The target is ribosome maturation factor RimM from Bacillota, a protein that helps assemble the small ribosomal subunit. The site considered here lies toward its C-terminus and is built from strands, loops and a short stretch of helix.

Target sequence: MKDDSLIIIGRILGAHGIKGELKVLPLTDDPGRYYDLETITLLNGKIQQDYVITNCRLHKTNVLLFVDGVATRNDAEALIGREVGIPRDLAVKLQEDEFFIEELIGLPVYNEGALLGKITDVMQAGGVDVYTITGGPKTYCVPARKIYFKEINVNDRRIDATIPQEILDL

The starting design, a three-helix minibinder of 78 residues: GEEEELKEVLFEAVKEYRRASRELAEGEEESLEGELEALAIIQELYEKYPKNEENKKKFRKLLEEVAEEEEEEEEEEQ

All structures and binding outcomes here are predicted, not measured. Each mutant is made from and compared with the reference, the best design so far. Substitutions are always in the binder, and target residues are identified as such.

The first mutant is Y17R+Q78M. Y17, in helix 1, rests against target V128, while the terminal Q78 grazes target H16, G17 and R73. Following these substitutions, the complex shows about the same predicted binding, so the starting design remains the reference. In a shifted pose, R17 hydrogen-bonds to the backbone of target A125, G126 and V128, and M78 has no lasting contact. Polar contacts lost elsewhere may offset the new bonds.

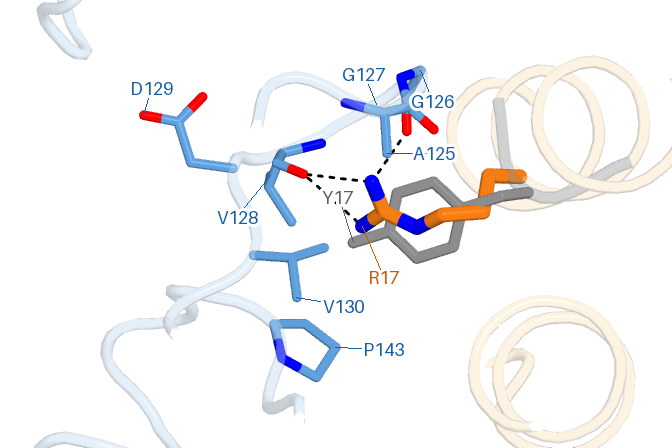
Y17R beside target A125, G126 and V128, with the old side chain gray, the new one orange and target residues blue. Here and below, any dashes link polar atoms that lie close in one sampled model; the description keeps to bonds found in a majority of the models.

In A25E+L32F, the original A25 in helix 1 touches target N55 and F66, and L32 in helix 2 touches target E166. In silico, the pair should raise affinity, and it becomes the reference. The binder shifts, with E25 forming a salt bridge to target R145 and F32 lying against target P164, E166 and I167. Either the charge pairing or the broader aromatic surface could be responsible.

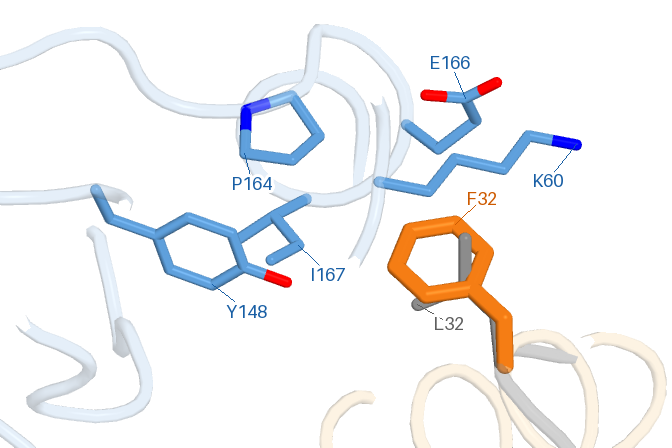
L32F near target P164, E166 and I167.

S21M replaces a helix 1 serine that only brushes target V128 and R145. The prediction is an affinity gain, and M21 is carried forward. Methionine nestles against both residues, probably because its longer, nonpolar side chain reaches the valine and the arginine's aliphatic stem. Binder E35 also gains a hydrogen bond to target Y148, although E25 loses its salt bridge.

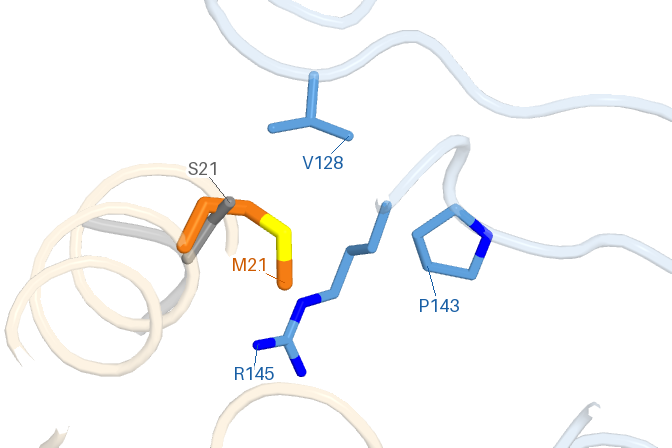
S21M beside target V128, P143 and R145.

E26A removes a helix 1 carboxylate that has no lasting target contact in the reference. Under this substitution, the interface is expected to become much weaker, so E26 stays. The mutant cannot be placed reliably on the target, and the contacts do not explain why.

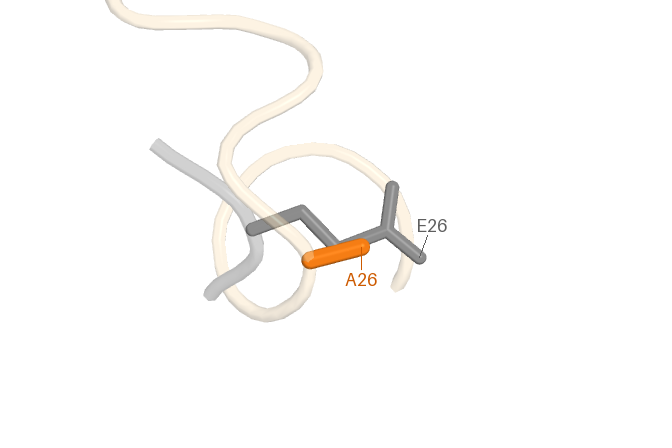
E26A, with no target residue near enough to draw.

E35G+L39S alters helix 2. E35 touches target P143, hydrogen-bonds to target Y148 and pairs with target R145, while L39 sits among target V130, P143, I167 and L170. This sequence is predicted to bind far more loosely and is dropped. The pose shifts, G35 makes no stable contact, and S39 retains only target P143. Lost polar bonds, lost hydrophobic burial and a helix loosened by glycine may all contribute.

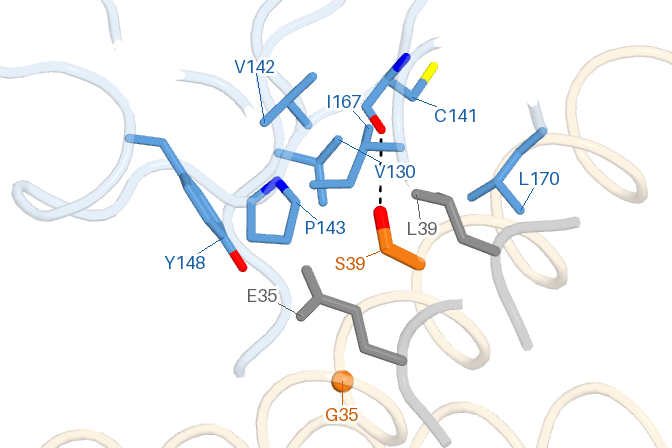
E35G+L39S with target V130, P143, Y148, I167 and L170.

Q43L changes a helix 2 glutamine that leans on target C141 and hydrogen-bonds to the backbone of target L170. Following Q43L, the complex shows severely impaired predicted binding, and Q43 is retained. No dependable pose emerges. Leucine's side chain cannot hydrogen-bond, which suggests that the amide matters here.

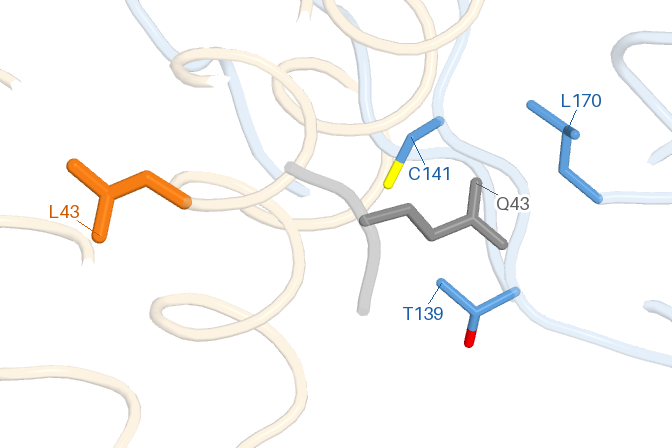
Q43L near target T139, C141 and L170.

Next is Y17N+E35Y. Y17 now covers target A125, V128, V130 and P143 and bonds to the target backbone at V128, while E35 engages target P143, R145 and Y148. In silico, the pair should lower affinity sharply, so the reference stands. With no reliable pose, the cause is uncertain: asparagine may be too small to replace the ring, or tyrosine may be a poor substitute for the carboxylate.

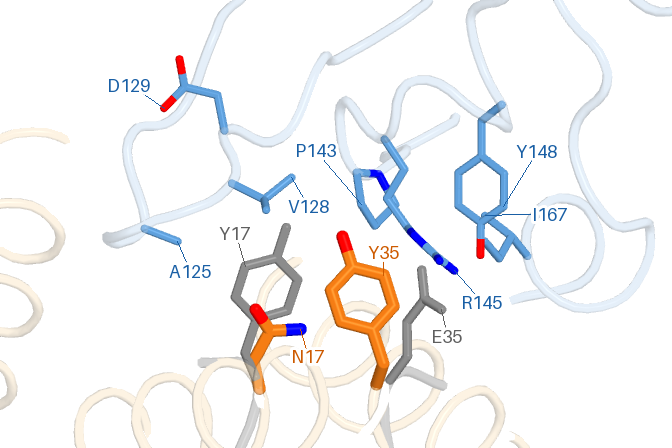
Y17N+E35Y with target V128, P143, R145 and Y148.

Y17R now appears alone, replacing that same tyrosine against target A125, V128, V130 and P143. The prediction is a large affinity loss, and Y17 stays. Arginine again bonds to the backbone of target A125, G126 and V128 but does not reproduce the ring's packing. It may have been tolerated alongside Q78M because tyrosine touched less of the target in the starting pose. The cost of a substitution can depend on its background.

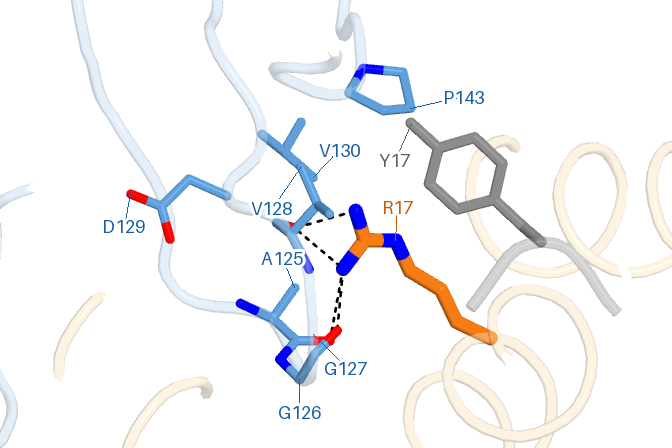
Y17R beside target A125, G126, V128, V130 and P143.

M21E puts a charge where methionine lies against target V128 and R145. Under M21E, the modelled interface becomes much weaker, and the mutant is set aside. E21 does form a salt bridge with target R145, but binder Y17 loses packing and its backbone hydrogen bond. An added ion pair apparently cannot replace nonpolar coverage here.

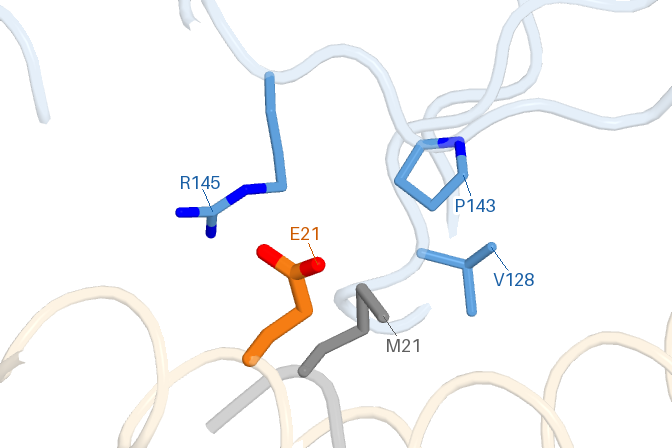
M21E beside target V128, P143 and R145.

In F32Y+E64K, the original F32 contacts target P164, E166 and I167, and E64 in helix 3 skims target Q124. This sequence is expected to bind far more loosely, leaving the reference unchanged. Y32 lies against target Y148 instead, and K64 meets target Q124. The added hydroxyl may suit the phenylalanine's largely nonpolar seat poorly, though its effect is not isolated.

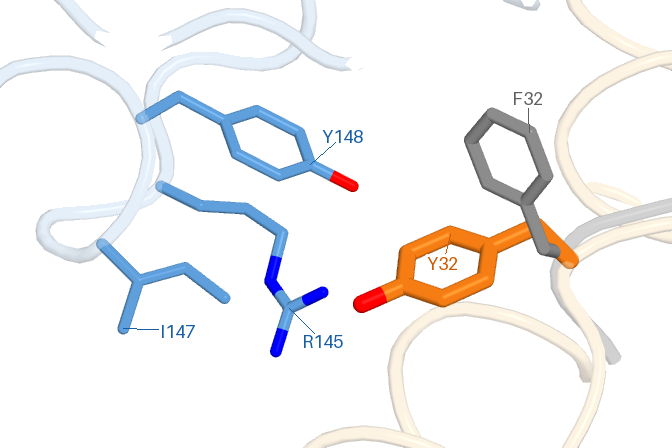
F32Y near target R145, I147 and Y148.

M21W+E70V replaces the methionine on target V128 and R145, along with a glutamate that has no regular target partner. Following these substitutions, the complex shows improved predicted binding, and both enter the reference. W21 spans target V128, P143, A144 and R145, while V70 stays unengaged. Binder Y17 and R18 gain hydrogen bonds to the target backbone. The broad indole ring is a plausible cause, but V70 may contribute.

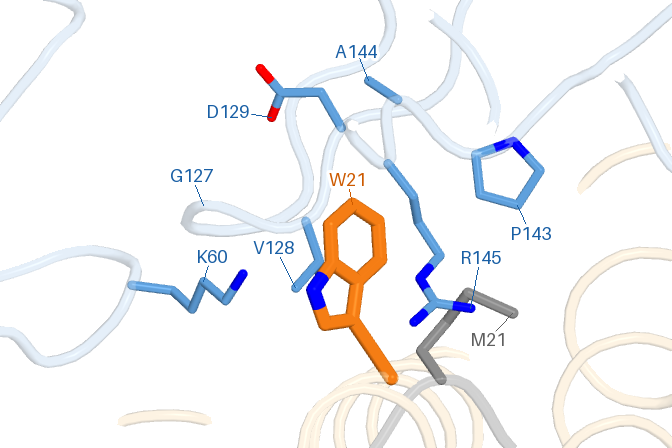
M21W with target V128, P143, A144 and R145.

L24R+L63Q exchanges two leucines: L24 in helix 1 touches target R145, and L63 in helix 3 touches target M123, Q124 and A125. In silico, this should greatly lower affinity, so both leucines stay. R24 brings positive charge close to target R145, and Q63 keeps only target M123. Repulsion and reduced nonpolar packing are both likely penalties.

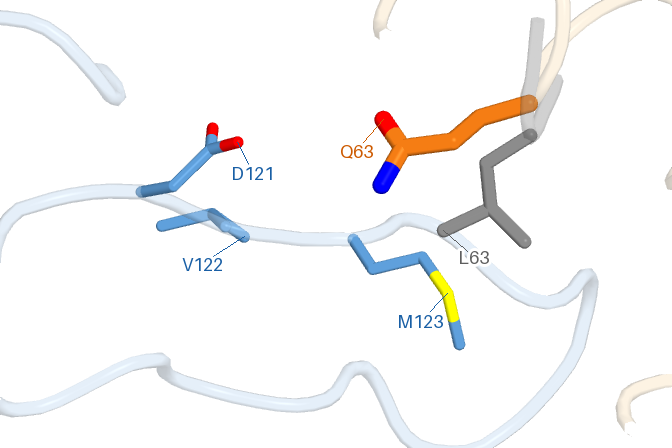
L63Q near target D121, V122 and M123.

I42L+P50T changes a helix 2 residue and a loop residue, neither in sustained contact with the target. The prediction is an affinity gain, making this the reference. L42 just reaches target M123, and T50 remains uninvolved. Binder Q43 regains a backbone bond to target L170, and binder Y46 meets target T132. The direct contacts explain little, so the benefit may be indirect.

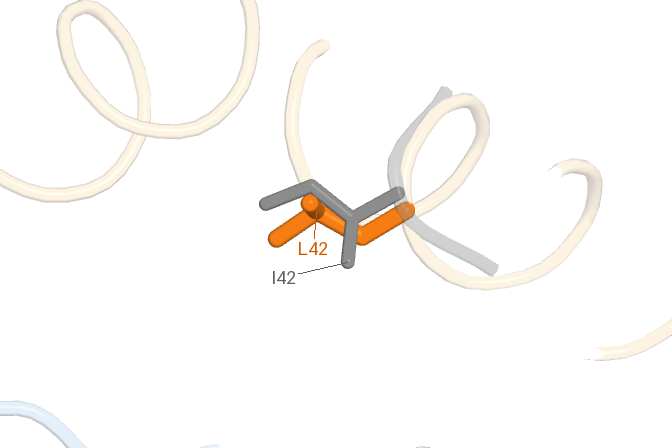
I42L, with no target residue within drawing range.

L63P places proline in helix 3, where leucine rests on target M123 and Q124. Under L63P, the interface is expected to become much weaker, and L63 is kept. No trustworthy pose is found. Proline lacks the backbone NH that a helix needs, so it probably distorts the helix as well as removing leucine's packing.

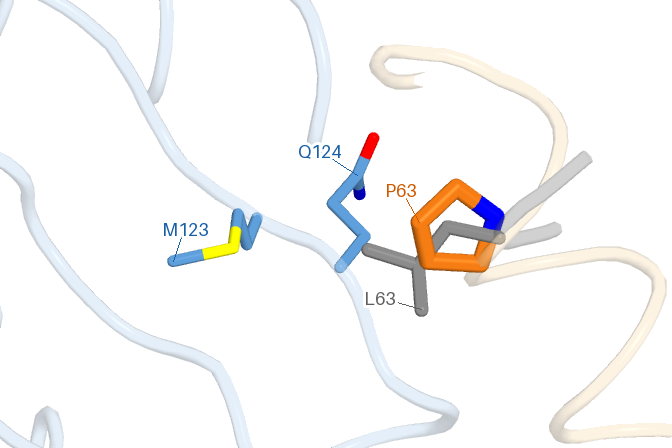
L63P beside target M123 and Q124.

In Q43L+N52S, the original Q43 now bonds to the backbone of target C141 and L170, while the loop residue N52 has no persistent contact. This sequence is predicted to bind far more loosely and is discarded. L43 still touches target C141, but the hydrogen bonds are gone. Together with Q43L alone, this points to the missing amide.

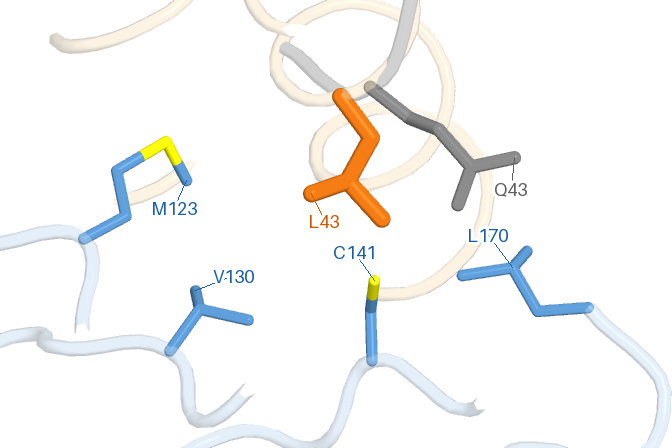
Q43L with target M123, V130, C141 and L170.

W21M+A67V replaces the tryptophan on target V128, P143, A144 and R145 and a helix 3 alanine on target A125. Following these substitutions, predicted binding is essentially unchanged, and the reference holds. M21 reaches only target V128 and R145, and V67 still touches target A125. Valine or rearranged contacts may compensate, or tryptophan's advantage over methionine may be small.

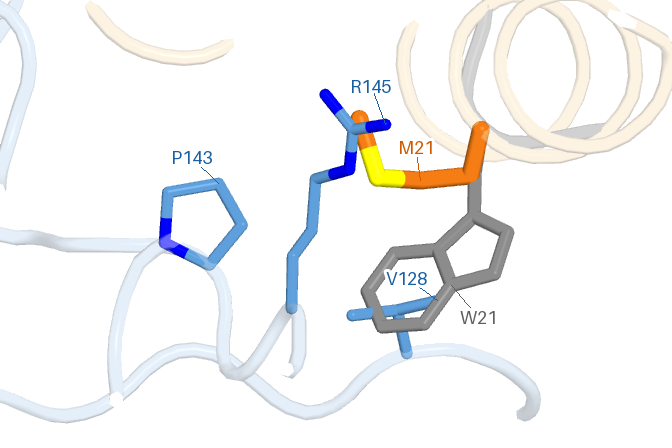
W21M beside target V128, P143 and R145.

The best design overall carries S21W+A25E+L32F+I42L+P50T+E70V. It is predicted to bind far better than the starting design, with a confidently modelled interface.

Its sequence: GEEEELKEVLFEAVKEYRRAWRELEEGEEESFEGELEALAILQELYEKYTKNEENKKKFRKLLEEVAEEVEEEEEEEQ

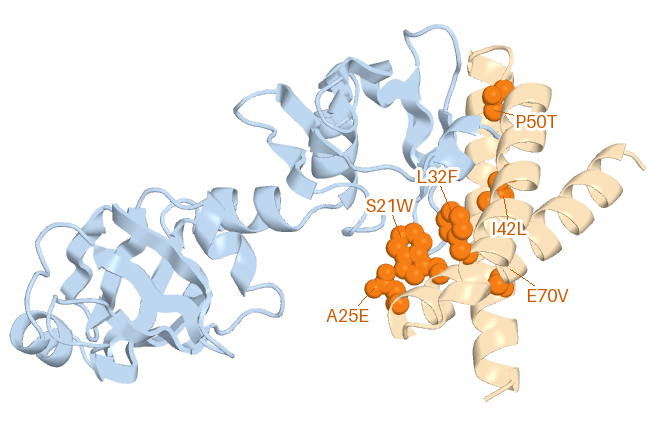
The final complex, with the target pale blue, the binder pale orange and side chains that differ from the start as orange spheres.

For this target, the predictions favor a broad nonpolar face supported by well-placed polar groups. Helix 1 does best with Y17 and a large hydrophobic residue at 21, tryptophan or methionine, around target V128 and P143. On helix 2, the favored residues are F32 against target P164 and I167, and L39 among target V130, P143 and L170. On helix 3, L63 covers target M123. Polar support comes from binder Q43 bonding to the target backbone, E35 to target Y148 and E25 to target R145. The preferences at binder positions 24, 25, 32, 35 and 39 rest on paired substitutions and are less certain.

The predictions disfavor trading the nonpolar contacts for small or charged side chains, placing positive charge beside target R145, removing the amide at binder position 43 and putting proline within helix 3. They also favor keeping binder E26, although no contact accounts for it.